# Designing a nanobody against a Sigma-70-like protein from Dyadobacter

A phenylalanine stands out from one helix of the target, a Sigma-70-like protein from Dyadobacter, in a site that mixes hydrophobic side chains with lysines. All structures and binding outcomes described here were computed, and no measured affinity supports them.

Target sequence: MTFPNQQILDRVTEGDEVAFTQLRSYFHVAAFKFCAVLLKDETEAENVINSVFNKIWNERLDLQTEGNFQSYLFSSLKDQIFGEMRKYSDPAARKQYLDRIQSFRAS

Starting nanobody: DVQLVESGGGLVQPGGSLRLSCAASGFLGGVNFMGWFRQAPGKEREFIGAIFLRDGDIFYAVSVKGRFTISRDNSKNTLYLQMNSLRPEDTAVYYCAALRFDASIADVTLYWGQGTLVTVSS

Structure prediction before any mutation:
């Protein structure tokens, strides 16, 4: 039995906020673990997740064309974190990017 | 269940080049991210660059962009880091990392190699 199933995704596409909350809650821990690999700040990780899920909701018709929601979610998280490479040419954006990138402590 | 072994570290002069390898073995199903991190003496481990295996997108930290190149050999399950124009501040232990995604339980597991030392000194 695999979540999310097509019924949940169809409900989200149709604007069902309860279904969307279920989808978000199911993936939150995995999304946070992914973002925390790359970002120093847990608040920034939550902001990325919020931004990505807001985008998913706003573009919910795209769920009909995605073959795998997990892949779509993690590609979206990756794109939000890394953005377009043009950020690296601006000194302020370059510093901001470096400040966001996780430095792991050996735990 | 995923094992990562880095190799290719060593001593090199400023301006020199070095190629690191990361051999991956074990159960690799679901590995969607492989990347390089480094830890300089007295500092926290920092991101260098990564490849996202589903779409092939490659991203680099600003400090190494244009000098370092990530590539891989799928037939050998090996990730490479070509380091050019090396500087003393690139001195660090370099680590390979992999993320495996498990869709059935919405979970992510992070795997690390043991590291390989790169020293850039005259």
């Amino acid at each position: 039995m695999t979540f999310p199933n097509q019924q949940i995704l169809d409900r989200v596409t149709e604007g069902d906020e309860v279904a969307f909350t279920q989808l978000r809650s199911y993936f939150h821990v995995a999304a946070f673990k992914f973002c925390a690999v790359l970002l120093k700040d847990e608040t920034e990780a939550e902001n990325v997740i919020n931004s990505v899920f807001n985008k998913i909701w706003n573009e919910r018709l795209d769920l009909q064309t995605e073959g795998n929601f997990q892949s779509y979610l993690f590609s979206s998280l990756k794109d939000q974190i890394f953005g377009e490479m043009r950020k690296y040419s601006d000194p302020a954006a370059r510093k901001q990017y470096l400040d966001r990138i996780q430095s792991f402590r050996a735990s | 269940d995923v094992q990562l072994v880095e190799s290719g570290g060593g001593l090199v002069q400023p301006g020199g080049s070095l190629r690191l390898s990361c051999a991956a073995s074990g159960f690799l199903g679901g590995v969607n991210f492989m990347g390089w991190f480094r830890q300089a003496p007295g500092k926290e481990r920092e991101f260098i660059g990564a490849i996202f295996l589903r779409d092939g997108d490659i991203f680099y930290a600003v400090s190494v962009k244009g000098r370092f190149t990530i590539s891989r050999d799928n037939s050998k399950n090996t990730l490479y880091l070509q380091m050019n124009s090396l500087r003393p501040e690139d001195t660090a232990v370099y680590y390979c990392a992999a993320l495996r995604f498990d869709a059935s339980i919405a979970d992510v597991t992070l795997y690390w190699g043991q590291g390989t030392l790169v020293t850039v000194s005259s």

Residues are numbered sequentially along each chain, without an antibody numbering scheme. Each candidate carried changes in the nanobody's binding loops (CDR1, CDR2 and CDR3) and was compared with the parent sequence, the best design up to that point. Changes were carried forward only when predicted binding improved.

1. F59W + A106W put tryptophan in place of Phe59 in CDR2, which lay against target Lys78, Phe82 and Met85, and Ala106 in CDR3, which touched target Tyr26 and Phe27. The resulting binder was predicted to grip the target less firmly than the starting design. No reliable model of the complex emerged, but one or both indole rings may have been too bulky.

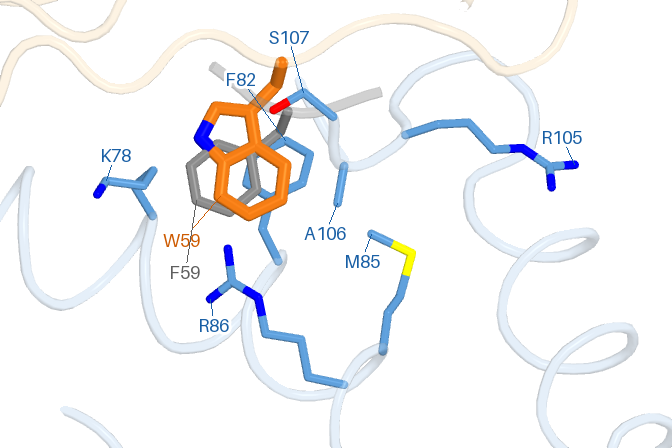
F59W is shown near target Lys78, Phe82 and Met85, with the old side chain gray, the new one orange and the target's residues blue. Each close-up shows one of several predicted models, with close polar atoms joined by dashes; only those that persist from model to model count as bonds in the text.

2. A103P + V108L + L110I altered CDR3, where Ala103 grazed target Phe3, Tyr26 and Gln70, Val108 met target Ala30 and Phe74, and Leu110 met target Val37. Affinity was estimated to be far higher than that of the parent sequence, which this candidate replaced. Pro103 made a backbone hydrogen bond to target Tyr26, Leu108 additionally reached target Lys33 and Phe34, and Ile110 stayed on target Val37. Binder Phe101 left target Phe34 and gained Tyr26, Phe27 and Ala30. Proline may have stiffened the loop while leucine filled more space, although neither was tested alone.

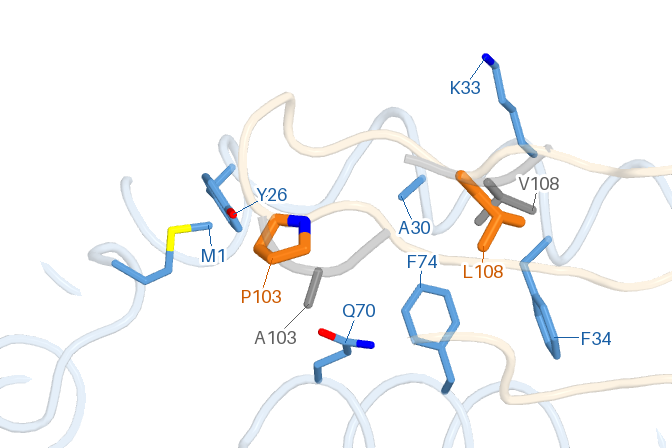
V108L and A103P are shown with target Tyr26, Ala30, Lys33, Phe34 and Phe74.

3. F101Q + P103V replaced Phe101, nestled among target Tyr26, Phe27, Ala30, Gln70 and Phe74, and Pro103, hydrogen-bonded to target Tyr26. The variant showed much poorer predicted binding. Gln101 kept only target Gln70 and Phe74, and Val103 lacked the hydrogen bond. A polar amide was probably a poor substitute for a ring in this aromatic patch.

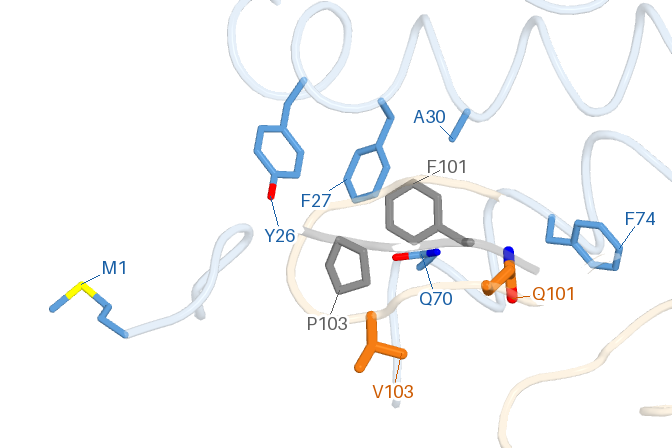
F101Q and P103V are shown with target Tyr26, Phe27, Gln70 and Phe74.

4. P103V + S104R changed the same hydrogen-bonded proline along with Ser104, which brushed target Met1. The pair was judged a loss for predicted binding. Val103 kept the backbone bond this time, but Arg104 found no lasting partner and binder Phe101 slipped off target Tyr26. Proline may therefore have helped position that ring, and the milder loss suggested that F101Q had contributed to the previous result.

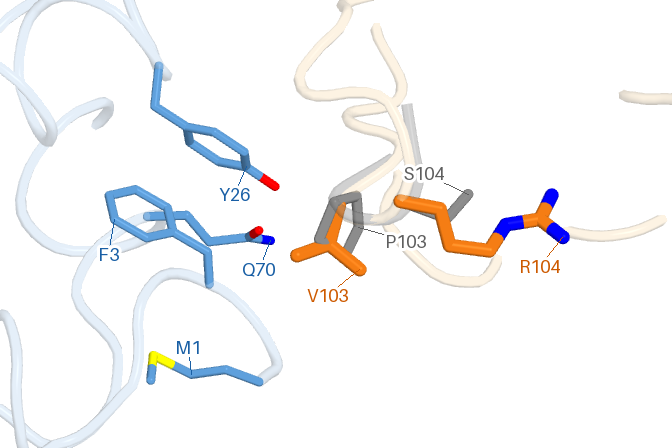
P103V and S104R are shown with target Met1, Phe3 and Tyr26.

5. F33K + F59I + P103Y + D107V involved all three loops. Phe33 in CDR1 had touched target Phe34 and Leu38, and Phe59 target Lys78 and Phe82; Pro103 had bonded to target Tyr26, and Asp107 had formed a salt bridge with target Lys33. Binding was computed to be far weaker, and the nanobody could not be placed with confidence. A charge set against hydrophobic residues and the removal of a salt bridge were both plausible causes.

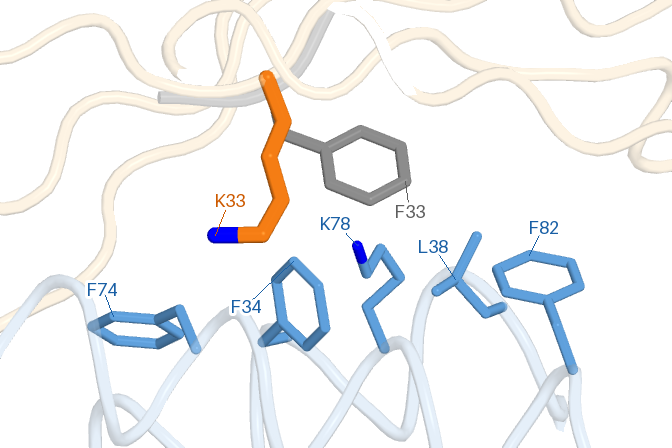
F33K is overlaid on the parent's pose beside target Phe34 and Leu38.

6. R54N + S104D + L108V + I110L combined two new changes with two reversions. Arg54 in CDR2 had rested on target Ser71, Ser104 had grazed target Met1, Leu108 had spanned target Ala30, Lys33, Phe34 and Phe74, and Ile110 had met target Val37. On evaluation, the set hurt predicted binding. The binder shifted, and although its Asp57 gained a salt bridge to target Arg86, Val108 reached only target Ala30 and Phe74, and Phe101 lost target Tyr26. The shorter valine may have left its niche underfilled.

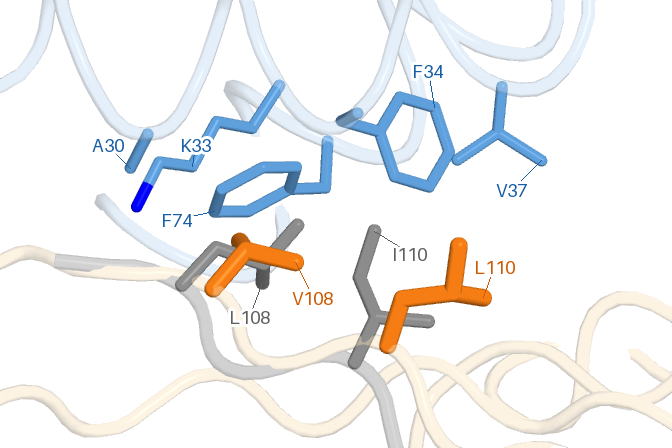
L108V and I110L are shown with target Ala30, Lys33, Phe34 and Val37.

7. A106G + L108Y + I110L changed Ala106 on target Tyr26, Leu108 in its niche by target Ala30 and Phe34, and Ile110 on target Val37. This yielded a binder expected to hold the target far less firmly. Its contacts could not be established, but tyrosine may have overfilled the niche, or glycine loosened the loop.

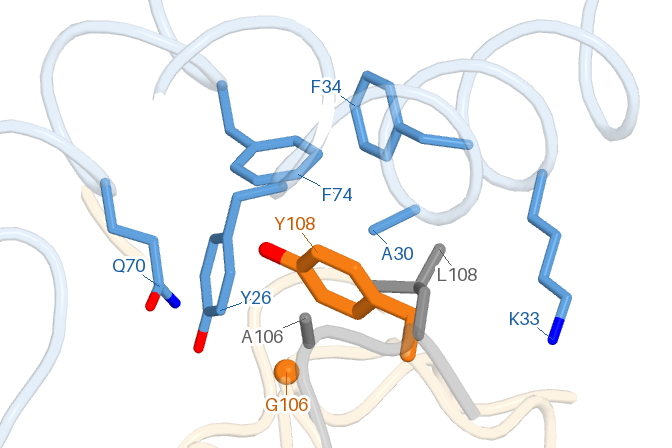
L108Y and A106G are shown with target Tyr26, Ala30 and Phe34.

8. R54Q + D57Y + F101I + L108M replaced Arg54 on target Ser71, Asp57 in its salt bridge with target Lys78, and Phe101 and Leu108, which both adjoined target Ala30 and Phe74. Estimated affinity fell far below that of the parent sequence, with no dependable binding geometry. Losing the CDR2 charge pair or the flat ring in CDR3 could have been responsible.

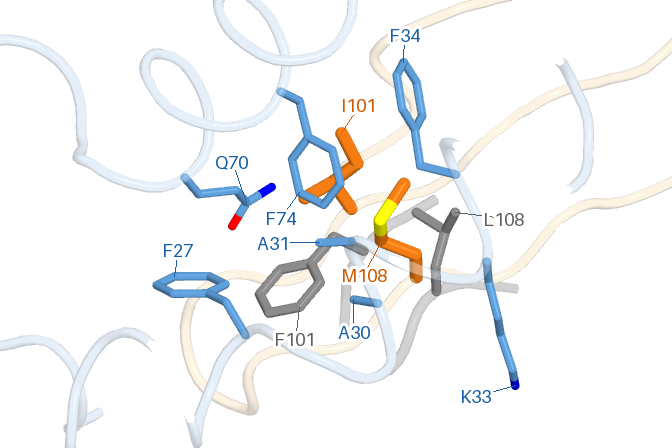
F101I and L108M are overlaid on the parent's pose near target Phe27, Ala30, Phe34 and Phe74.

9. F59H + L108G exchanged Phe59, on target Lys78 and Phe82, for a more polar ring and removed the Leu108 side chain from its niche by target Phe34. The variant showed poorer modelled binding. In a shifted pose, His59 touched only target Phe82, while Gly108 made a backbone hydrogen bond to target Lys33. That bond apparently could not repay the lost hydrophobic packing.

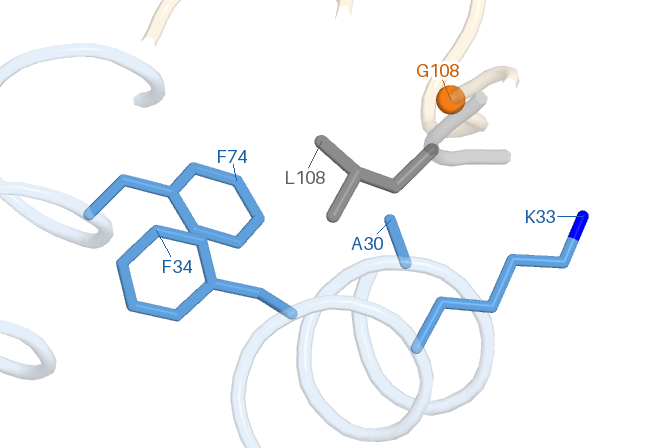
L108G is shown with target Ala30, Lys33, Phe34 and Phe74.

10. R54S + T109Q changed Arg54, which leaned on target Ser71, and Thr109 in CDR3, which had no persistent contact. The prediction amounted to a gain for binding, and this candidate became the parent sequence. Neither new residue engaged the target steadily, and binder Val62 lost target Leu98, so the contacts did not explain the gain.

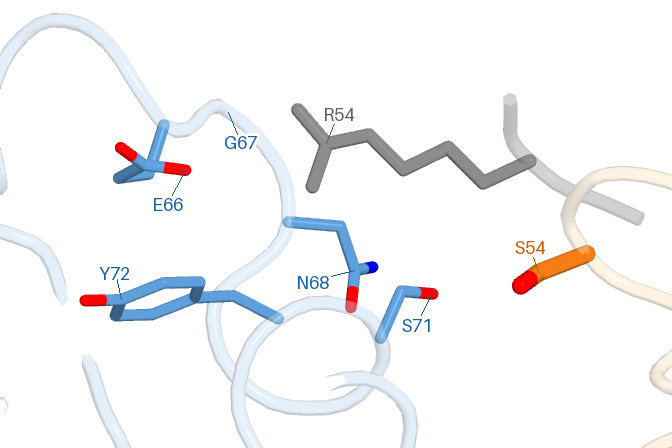
R54S is shown with target Asn68, Ser71 and Tyr72.

11. D55G + F101L + A106M + L108I altered Asp55 in CDR2, salt-bridged to target Lys78, together with Phe101 and Ala106 on target Tyr26 and Leu108 on target Phe34. The computation gave much weaker binding and left the arrangement of the complex uncertain. All three CDR3 replacements were hydrophobic, so their shapes may have fitted poorly, although the lost charge could also have mattered.

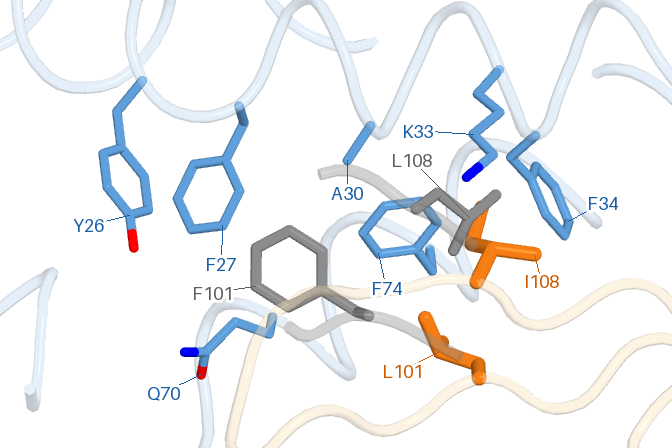
L108I and F101L are shown with target Tyr26, Phe27, Ala30 and Phe34.

12. F33Y + L99F + F101I enlarged Phe33 and the CDR3 residue Leu99, both on target Phe34, and replaced the Phe101 ring beside target Tyr26 and Phe27. Evaluated together, the changes badly hurt predicted binding, and no trustworthy pose was found. Crowding around target Phe34 was one possible cause, and the missing ring another.

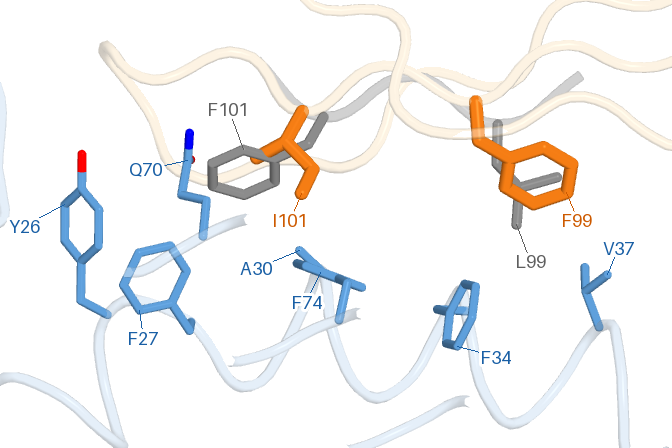
F101I and L99F are shown with target Tyr26, Phe27, Phe34 and Val37.

13. F33I + D55W + A106V + L108D changed Phe33 and Leu108 on target Phe34, Asp55 paired with target Lys78, and Ala106 on target Tyr26. The binder was predicted to grip far less firmly than the parent sequence. Its placement was unresolved, but a carboxylate in the leucine's hydrophobic niche would probably have been costly to strip of water.

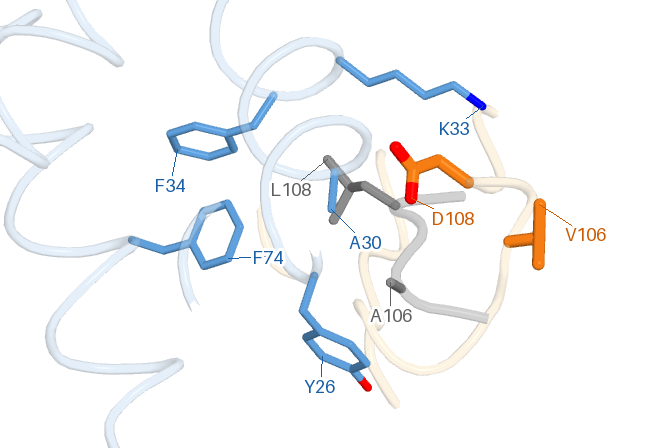
L108D and A106V are shown with target Tyr26, Ala30, Lys33 and Phe34.

14. F33V + F52Q + D57F replaced Phe33 on target Phe34 and Leu38, Phe52 in CDR2 on target Phe74, Ser75 and Lys78, and Asp57, paired with that lysine. Affinity was estimated to be much lower, and no convincing complex was obtained. Target Lys78 may have lost both the nonpolar cover for its stem and a partner for its charge.

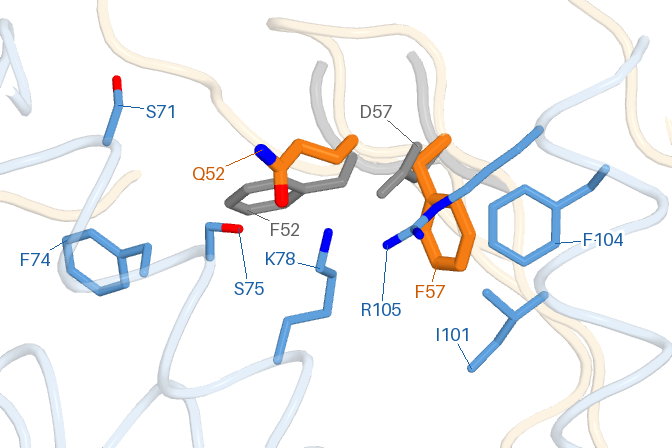
D57F and F52Q are overlaid on the parent's pose near target Phe74, Ser75 and Lys78.

15. F52Y + I58V + I110E changed Phe52 on target Phe74, Ser75 and Lys78, Ile58 in CDR2, which lacked a stable contact, and Ile110, by now only skimming target Lys33 and Val37. The variant showed far poorer predicted binding. As the binder moved, Tyr52 lost target Phe74, framework Phe47 lost target Phe82, and Asp55 approached the like-charged target Asp79. Val58 and Glu110 made only glancing contacts. The added hydroxyl or carboxylate may have been ill suited to these hydrophobic surroundings.

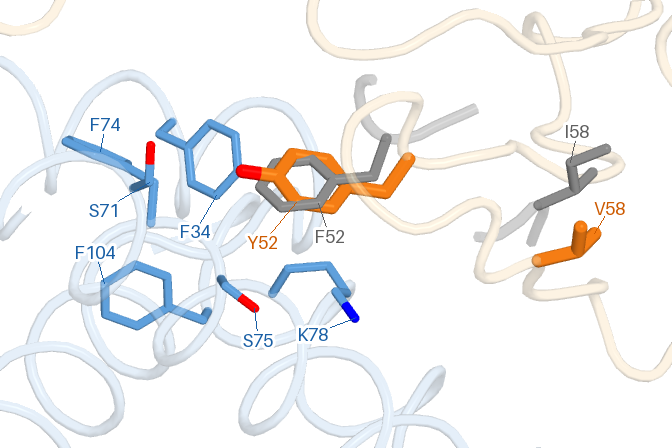
F52Y and I58V are shown with target Phe74, Ser75 and Lys78.

16. N32L + F33L + F52L + S54H altered CDR1 and CDR2. Asn32 had grazed target Phe74, Phe33 had met target Phe34 and Leu38, Phe52 had met target Phe74, Ser75 and Lys78, and Ser54 had lacked a steady partner. The set was judged a gain for predicted binding and was kept. In a shifted pose, all three leucines touched target Phe34, Leu32 also covered target Phe74, and His54 lay on target Ser71 while hydrogen-bonding to target Ser75. Together these contacts seemingly outweighed the loss of the Asp55 salt bridge and of Leu108's contact with target Phe74.

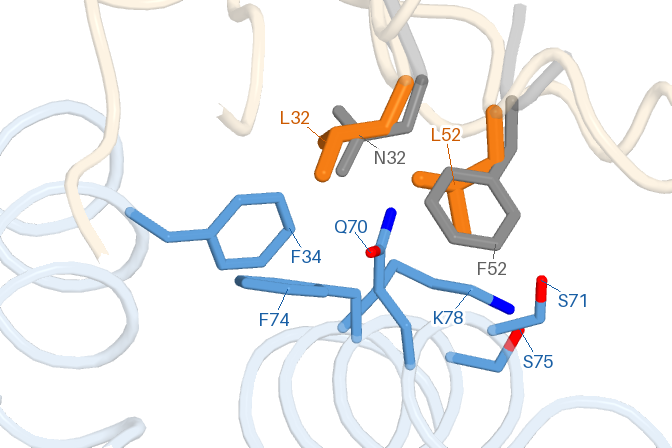
F52L and N32L are shown with target Phe34, Phe74, Ser75 and Lys78.

Candidate 16 was the best design overall, with a confidently modelled interface and far better predicted binding than the start. It carried N32L + F33L + F52L + R54H + A103P + V108L + T109Q + L110I.

Final nanobody: DVQLVESGGGLVQPGGSLRLSCAASGFLGGVLLMGWFRQAPGKEREFIGAILLHDGDIFYAVSVKGRFTISRDNSKNTLYLQMNSLRPEDTAVYYCAALRFDPSIADLQIYWGQGTLVTVSS

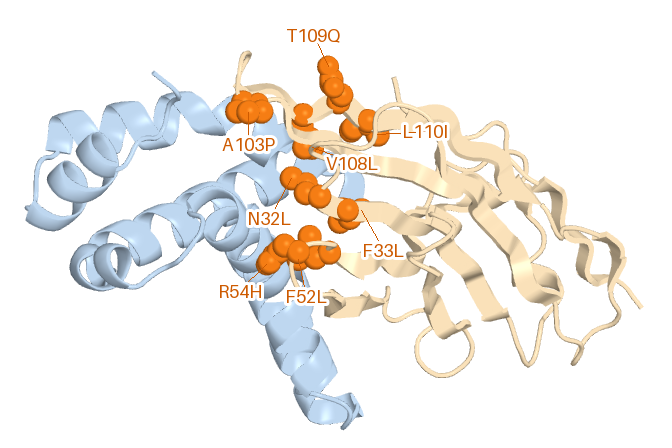
The final complex is shown with the target pale blue, the binder pale orange and the side chains that differ from the start as orange spheres.

The predictions favored a binder that surrounded target Phe34 with medium-sized hydrophobic side chains, here leucines at positions 32, 33, 52, 99 and 108. In CDR3 they favored Phe101 against target Tyr26 and Phe27, supported by Pro103 and a small Ala106, with Ile110 on target Val37. Binder Phe47 and Phe59 covered target Phe82. Polar partners completed the interface: Asp57 for target Lys78, Asp107 for target Lys33 and His54 for target Ser75.

Because changes always came in groups, these preferences remain inferences. Within that limit, the predictions argued against removing the ring at binder position 101, enlarging 106, replacing Phe59, Asp57 or Leu108, or putting a charge at the hydrophobic positions 33, 108 and 110.